# Antibody variants against Pyrococcus abyssi QueD

An arginine on a helix of the target sits where the two antibody chains meet, flanked by aromatic side chains and hydrogen-bonded to loop backbones. The target is the putative 6-carboxy-5,6,7,8-tetrahydropterin synthase (QueD) of Pyrococcus abyssi, and the binder is an antibody Fv. All structures and outcomes here are computed predictions and may differ from real binding.

Target sequence: MKRVVSIKRRIYWTKEFDSSHFLELEYESKCRRLHGHTYRVEVEIEGEPNEHGMIFDFNHLSELIKTLDHKVIVSEKWVRYEEGYVLIEKNDKLLKLPRSEVVVIDKPNVTAEYIAEWISERILENAGENVREIRVRVWEDPRSYAEITLTLKPQGS

Starting design: VH: QVQLVESGGGVVQPGRSLRLSCTASGFVFSSTRMHWVRQAPAKGLEWVATIKYDASKKQYADSVEGRFTFSRDNSQDTLYLQLNSLRPEDTAVYYCAKIWESNEWYFDEWGQGTMVTVSS VL: AIRMTQSPSSFSASTGDRVTITCRASKGISNYVAWYQQKSGKAPKFLIYKASTLQSGVPSRFSGSGSGTDFTLTINSLQSEDFATYYCQQHASYPLTFGQGTRVEIT

The predicted pose of the binder on its target:
């Protein structure tokens, strides 16, 4: 151990989920139509073990991703609410879906970048002071992903 | 760990104004819808106002509409509630609070509250 | 606005008792009810959302049920730390509204 300068600890977790979405684009694209993906989420968290020996509890990640699975993901910009329903109006669509079947995100669009950002923010809310970095990748298909990295500043140091 | 810290409460006469502040940490404030909820002494909870993450949409309870103004400064992770034309029935502890998700409107984190007393 | 009516307003109980608090909405709200615990001088503490889903870290002696207009919070074996005021809140539509509260007191 004499030549060790520092120890860096990371955990890795991954899961797939199936969701539908569409994009708001000012130009013609098939992505403006409602369509689905099997997304894959990869999560890496750097930090120190807490009092239970964990950097972050994998069960929280599993529960978070379950909230996206088999859902339609839409921007808050496009929705209205009616007694347990979400009405979605955009791109010449009018959809009325049970609220339990929709995830509404506070993002201007529903790109892989914004989905990854949304996920990273929910992970942060459950992260203790022992966490230094949260990295999220969202794959829309086997060849491409978007990545968000949150680097956490120590509070009051 | 999410922290919400209110300040700016005090004792004022009816018709006067106060400005409440709430500082936030431990979450991405600039992406989060925020709320004010109040509680009169020995009474229940009353939702007061909400503001979207970019301040582009605001809603108020009927009891305060036209008198209170909700704003935010995302560069300082701070909320403001301007309380104008205060009435004795506005006497309450004022909490800032956040919701879990955009379509799940329950308050998962609350501040400690700041007391506003309106009396002549 | 959707009115939330809790009953009872208060009651006394002993450690080990089963406690049931009810909440009625003035119109159908599916399962969009949350429950909070508030101890004197403290901010409310979030317990349950979607009528029956416990927040992480909430003891399993707490449970929620109901759909439509009628909802219940149950504490199966009351502990000393459970003496508090409990509020229901509808999260179906704005304006968000709370029940008037139920105070659970020690006998």
């Amino acid at each position: 151990m004499k030549r060790v300068v520092s120890i860096k600890r990371r955990i890795y977790w991954t899961k797939e989920f199936d969701s539908s979405h569409f994009l708001e684009l000012e130009y013609e694209s098939k992505c403006r139509r409602l369509h689905g993906h099997t997304y894959r989420v990869e999560v890496e968290i750097e930090g120190e073990p807490n009092e239970h020996g964990m950097i972050f509890d994998f069960n929280h990640l599993s529960e978070l991703i379950k909230t996206l699975d088999h859902k339609v993901i839409v921007s808050e910009k496009w929705v209205r609410y009616e007694e347990g329903y979400v009405l979605i109006e955009k791109n010449d669509k009018l959809l009325k879906l049970p609220r339990s079947e929709v995830v509404v995100i506070d993002k201007p669009n529903v790109t892989a970048e914004y989905i990854a950002e949304w996920i990273s923010e929910r992970i942060l809310e459950n992260a203790g002071e022992n966490v230094r970095e949260i990295r999220v990748r969202v794959w829309e298909d086997p060849r491409s992903y978007a990545e968000i990295t949150l680097t956490l500043k120590p509070q009051g140091s | 760990q999410v922290q919400l810290v209110e300040s700016g409460g005090g004792v004022v006469q009816p018709g006067r104004s106060l400005r409440l502040s709430c500082t936030a940490s431990g979450f991405v404030f600039s992406s989060t819808r925020m709320h004010w909820v109040r509680q009169a002494p020995a009474k229940g909870l009353e939702w007061v106002a909400t503001i979207k993450y970019d301040a582009s949409k605001k809603q108020y309870a009927d009891s305060v509409e036209g008198r209170f103004t909700f704003s935010r400064d995302n560069s300082q992770d701070t909320l403001y509630l301007q309380l104008n034309s205060l009435r004795p029935e506005d006497t309450a502890v004022y909490y800032c609070a956040k919701i879990w998700e955009s379509n799940e409107w329950y308050f998962d984190e609350w501040g400690q509250g700041t007391m506003v007393t309106v009396s002549s | 606005a959707i009115r939330m009516t809790q009953s009872p307003s208060s009651f006394s109980a002993s450690t080990g008792d089963r406690v049931t608090i009810t909440c009625r909405a003035s119109k159908g709200i599916s399962n969009y009810v949350a429950w909070y615990q508030q101890k004197s001088g403290k901010a409310p503490k979030f317990l349950i959302y979607k009528a029956s889903t416990l927040q992480s870290g909430v003891p399993s002696r707490f449970s929620g049920s109901g759909s439509g207009t009628d909802f219940t919070l149950t504490i199966n074996s009351l502990q000393s730390e459970d003496f508090a005021t409990y509020y229901c809140q509808q999260h179906a539509s704005y304006p968000l509204t709370f029940g008037q509260g139920t105070r659970v007191e020690i006998t």

Numbering is sequential along each chain, not by an antibody scheme. Binder residues are marked heavy-chain or light-chain, while unmarked residues, such as that arginine, R99, belong to the target. Each step modifies the running best, initially the starting design.

## 1. Heavy-chain R33N and light-chain H91F

Heavy-chain R33N replaces a CDR-H1 arginine that forms a salt bridge with E76, and light-chain H91F replaces a CDR-L3 histidine whose backbone hydrogen-bonds to R99. Scoring the pair suggests poorer predicted binding, so the starting design stays. The variant has no reliable pose. Losing the charge opposite E76 is a plausible cause, but the two effects cannot be separated.

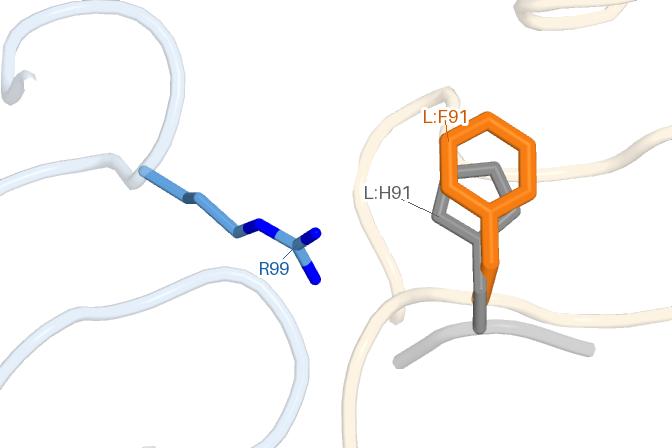
Light-chain H91F, with the old side chain in gray, the new one in orange and target R99 in blue. In every panel, a dashed line is a polar contact in that particular model; the description keeps to bonds found in a majority of the models.

## 2. Heavy-chain K98H and light-chain H91K

Heavy-chain K98H changes the CDR-H3 lysine that pairs with E125, while light-chain H91K again alters the histidine bonded to R99. As long as both are included, the binder is expected to underperform the running best, and neither is kept. Its placement is uncertain. A mostly neutral histidine may pair poorly with E125, and a lysine near R99 may be repelled.

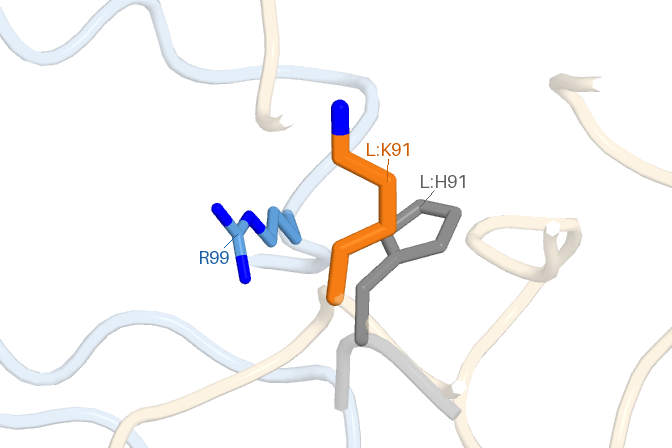
Light-chain H91K with target R99.

## 3. Heavy-chain S102N and W105E

In CDR-H3, heavy-chain S102N replaces a serine that touches V104 and hydrogen-bonds to D106, and heavy-chain W105E replaces a tryptophan lying against Y81 and R99. It would seem that the pair leaves predicted affinity lower, and it is dropped. No dependable contacts emerge. Either the lost aromatic surface or crowding at the serine's position could be responsible.

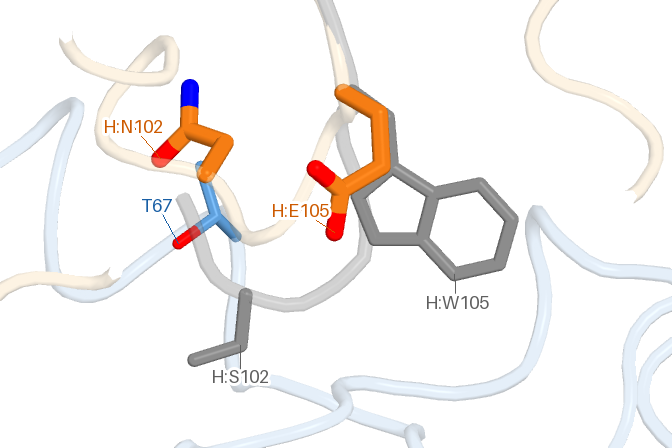
Heavy-chain S102N and W105E with target T67, the old binder laid onto the new pose.

## 4. Heavy-chain E109Y and light-chain H91Y

Heavy-chain E109Y changes a CDR-H3 glutamate with no stable target contact, and light-chain H91Y changes the histidine at R99. Scoring these replacements suggests far better predicted binding, and the variant becomes the running best.

Heavy-chain Y109 only grazes E125 and N126, and light-chain Y91 keeps the backbone bond to R99. Elsewhere, heavy-chain Y53 gains packing and a hydrogen bond with E76, and the heavy-chain Q1 backbone bonds to Q155. These modest contacts do not fully explain so large a gain. Removing a negative charge near E125 may help, but neither replacement is tested alone.

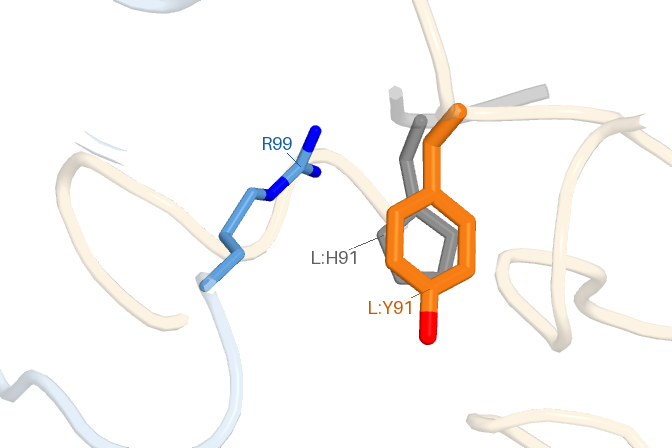
Light-chain H91Y with target R99.

## 5. Heavy-chain T32F

Heavy-chain T32F puts a ring in place of a CDR-H1 threonine that makes no lasting contact. With it included, the binder is predicted to track the running best closely, and the threonine stays. The ring rests against E121, R122 and E125, but heavy-chain F27 leaves E125, and hydrogen bonds to E76 and Y81 disappear. The gains and losses may cancel.

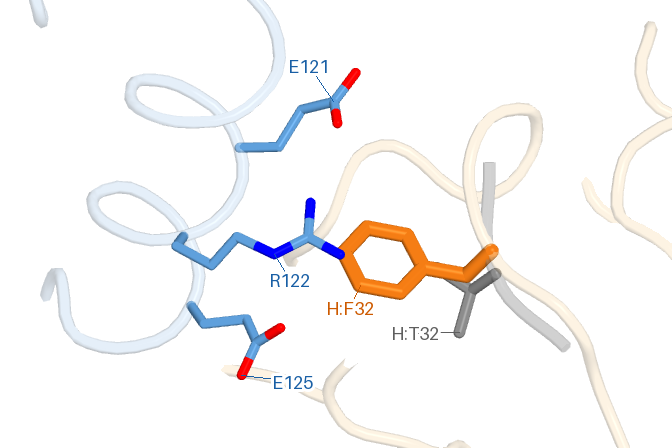
Heavy-chain T32F with target E121, R122 and E125.

## 6. Heavy-chain K98Y

Heavy-chain K98Y exchanges the lysine salt-bridged to E125 for a tyrosine. It would seem that this leaves modelled affinity far lower, so the running best stands. The complex cannot be placed with confidence, but either the missing charge or the ring's bulk could account for the drop.

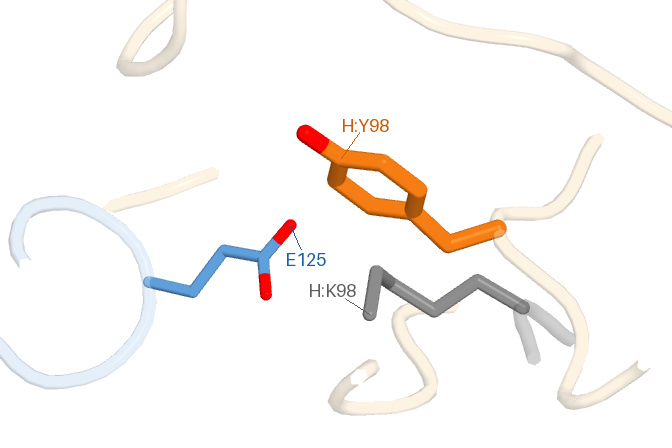
Heavy-chain K98Y with target E125.

## 7. Heavy-chain K98T

Heavy-chain K98T replaces the same partner of E125 with a small polar residue. Scoring it suggests far poorer predicted binding, and the lysine remains. Again the pose is unreliable. Because small and large neutral side chains both fare badly, the likely requirement is a positive charge that reaches E125.

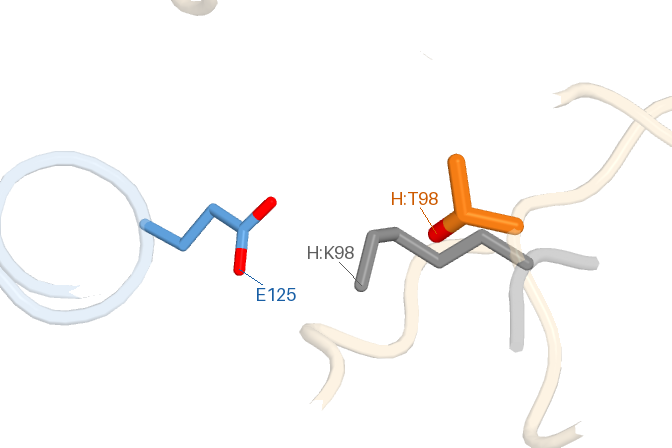
Heavy-chain K98T with target E125.

## 8. Heavy-chain W105T

Heavy-chain W105T replaces the tryptophan that lies against Y81 and R99. As long as it is included, the binder is expected to fall far short of the running best, so it is not carried forward. No trustworthy pose results. Threonine probably cannot supply the broad, flat surface that suits a tyrosine ring and an arginine, a reading also consistent with step 3.

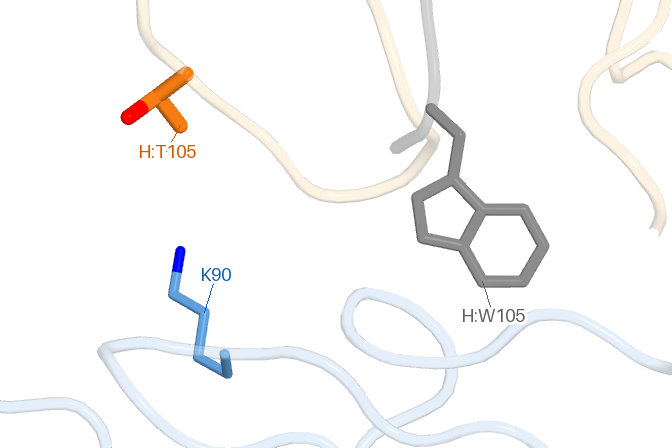
Heavy-chain W105T with target K90, the old binder laid onto the new pose.

## 9. Heavy-chain T32K

Heavy-chain T32K introduces a positive charge where threonine has no steady partner. It would seem that this leaves computed affinity about where it was, and the running best is unchanged. The lysine forms a salt bridge with E125 but also approaches the positive R122, so repulsion may offset attraction. Contacts around E76 also rearrange, with heavy-chain R33 gaining a salt bridge as heavy-chain K52 loses its own.

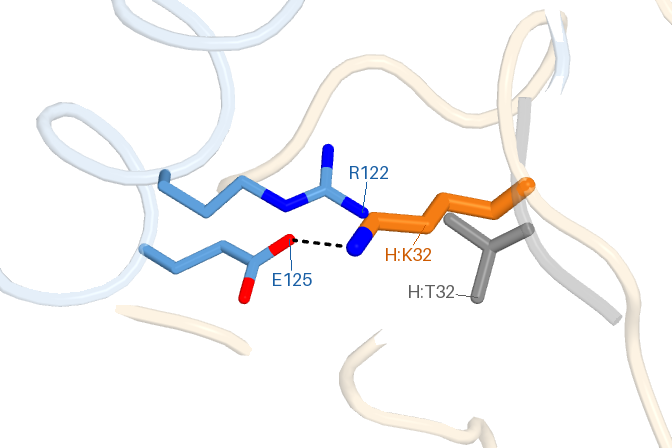
Heavy-chain T32K with target R122 and E125.

## 10. Heavy-chain T32Y

Heavy-chain T32Y replaces the same unengaged threonine with tyrosine. Scoring it suggests better predicted binding, and it joins the running best.

The ring covers E121, R122 and E125, as phenylalanine does, but the side chain also hydrogen-bonds to R122, E125 and the E121 backbone. Heavy-chain N103 gains hydrogen bonds to R99 while losing contact with Y81. Comparison with step 5 points to the hydroxyl, which can both donate and accept hydrogen bonds on this charged helix.

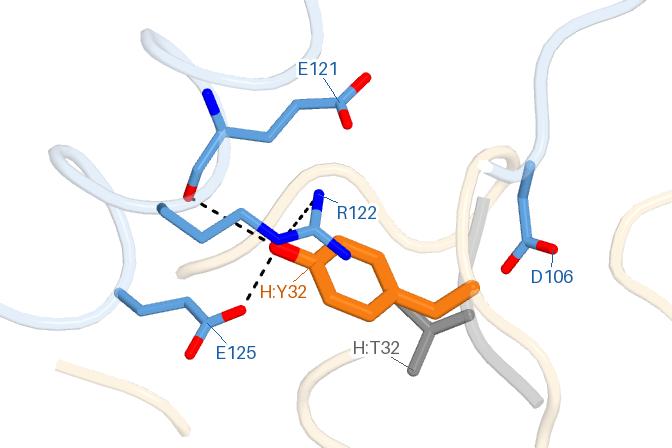
Heavy-chain T32Y with target D106, E121, R122 and E125.

## 11. Heavy-chain E101P

Heavy-chain E101P replaces a CDR-H3 glutamate that hydrogen-bonds to the V104 backbone. With proline included, the binder is predicted to stay level with the running best, which is retained. Proline touches R122 and heavy-chain S102 takes over the bond to V104, but the loop's backbone bonds to R122 and Y81 are lost. The glutamate appears dispensable, with proline offering no net advantage.

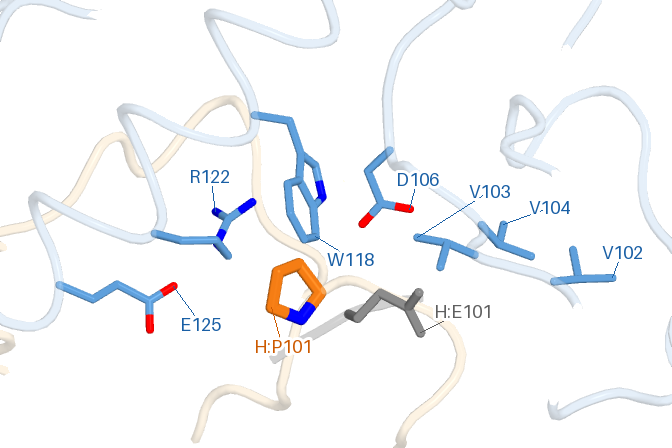
Heavy-chain E101P with target V102, V103, V104, D106, W118, R122 and E125.

## 12. Heavy-chain E101Y

Heavy-chain E101Y swaps that glutamate, bonded to V104, for an aromatic residue. It would seem that this leaves predicted affinity higher, and the variant becomes the running best.

The tyrosine settles against T67, V103 and W118. Heavy-chain N103 regains Y81 and bonds to the V104 backbone, giving up the R99 bonds gained in step 10. This largely nonpolar patch probably suits a ring better than a carboxylate, and proline seems too short to reach it.

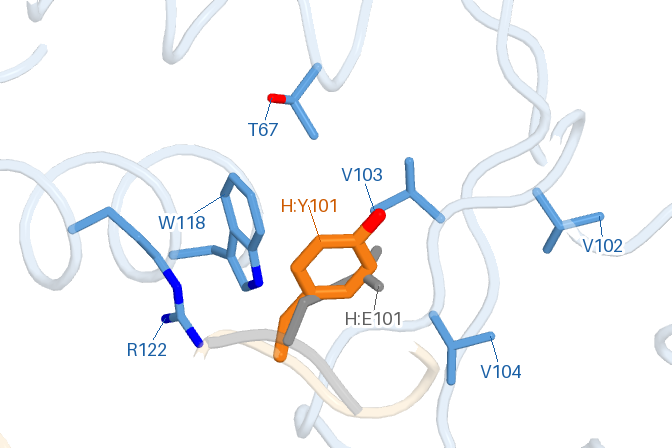
Heavy-chain E101Y with target T67, V102, V103, V104, W118 and R122.

## 13. Heavy-chain Y32N and K98H

Heavy-chain Y32N replaces the tyrosine spanning E121, R122 and E125, and heavy-chain K98H replaces the lysine paired with E125. Scoring the combination suggests far poorer predicted binding, and both are discarded. The pose is too uncertain to show new contacts. Both replacements remove partners of E125, and steps 6 and 7 imply that losing the lysine could suffice, so the asparagine's share is unknown.

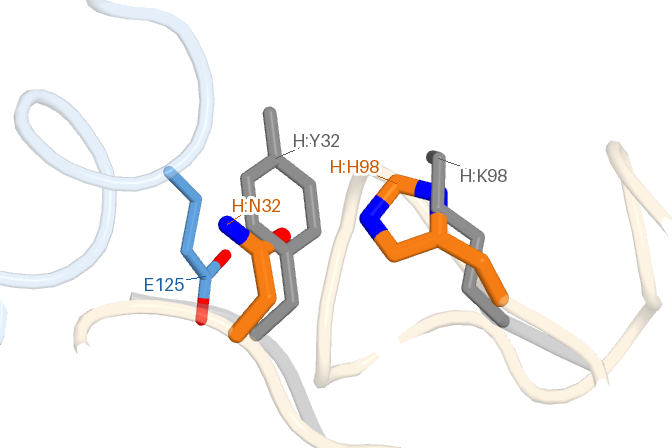
Heavy-chain Y32N and K98H with target E125, the old binder laid onto the new pose.

## 14. Heavy-chain K52S and light-chain A92Y

Heavy-chain K52S shortens a CDR-H2 lysine salt-bridged to E76, and light-chain A92Y enlarges a CDR-L3 alanine whose backbone bonds to R99. As long as both are included, the binder is expected to outbind the running best, and both are carried forward.

Light-chain Y92 keeps the backbone bond and adds contact with E83 and G84. Heavy-chain S52 scarcely reaches E76, but heavy-chain K57 now bonds to that residue's backbone, although the acidic heavy-chain D54 also draws near. The added ring surface may drive the gain while nearby basic residues satisfy E76, but neither replacement is isolated.

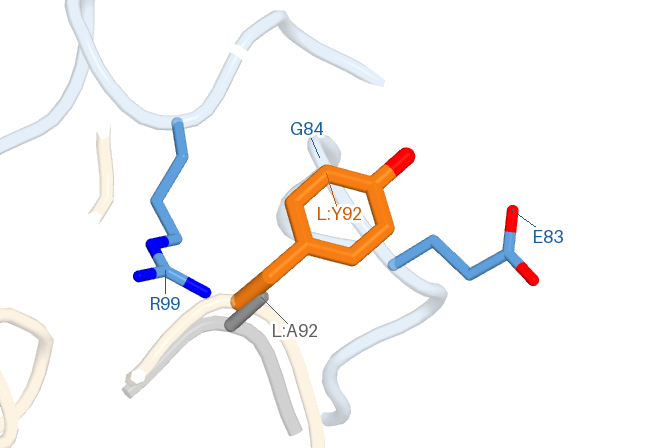
Light-chain A92Y with target E83, G84 and R99.

## Overall best design and target preferences

The step 14 variant is the overall best and is predicted to bind far better than the start. It carries heavy-chain T32Y, K52S, E101Y and E109Y, with light-chain H91Y and A92Y.

Final design: VH: QVQLVESGGGVVQPGRSLRLSCTASGFVFSSYRMHWVRQAPAKGLEWVATISYDASKKQYADSVEGRFTFSRDNSQDTLYLQLNSLRPEDTAVYYCAKIWYSNEWYFDYWGQGTMVTVSS VL: AIRMTQSPSSFSASTGDRVTITCRASKGISNYVAWYQQKSGKAPKFLIYKASTLQSGVPSRFSGSGSGTDFTLTINSLQSEDFATYYCQQYYSYPLTFGQGTRVEIT

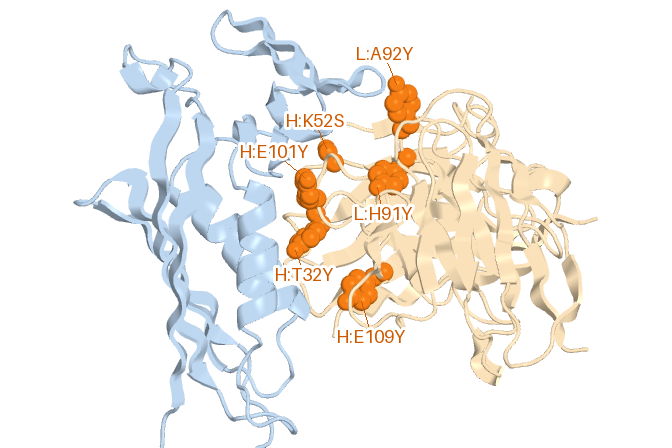
The whole final complex, with the target in pale blue, the binder in pale orange and side chains that differ from the start as orange spheres.

The predictions most clearly favor keeping heavy-chain K98 as a positive partner for E125 and heavy-chain W105 as a broad ring against Y81 and R99. They also favor tyrosine at heavy-chain 32, for packing and hydrogen bonding on the charged helix, and at heavy-chain 101, against V103 and W118. Support for tyrosines at heavy-chain 109 and light-chain 91 and 92 comes only from paired replacements.

In the confidently modelled final interface, heavy-chain W100 covers L64, T67, W118 and R122, and the small polar heavy-chain S102 and N103 bond along the stretch from V102 to D106. Heavy-chain R33 and K57 supply positive charge to E76, while backbones from both chains hold R99.

The predictions disfavor neutral residues at heavy-chain 98 and small ones at heavy-chain 105. They show no benefit from phenylalanine or lysine at heavy-chain 32, or from proline at heavy-chain 101.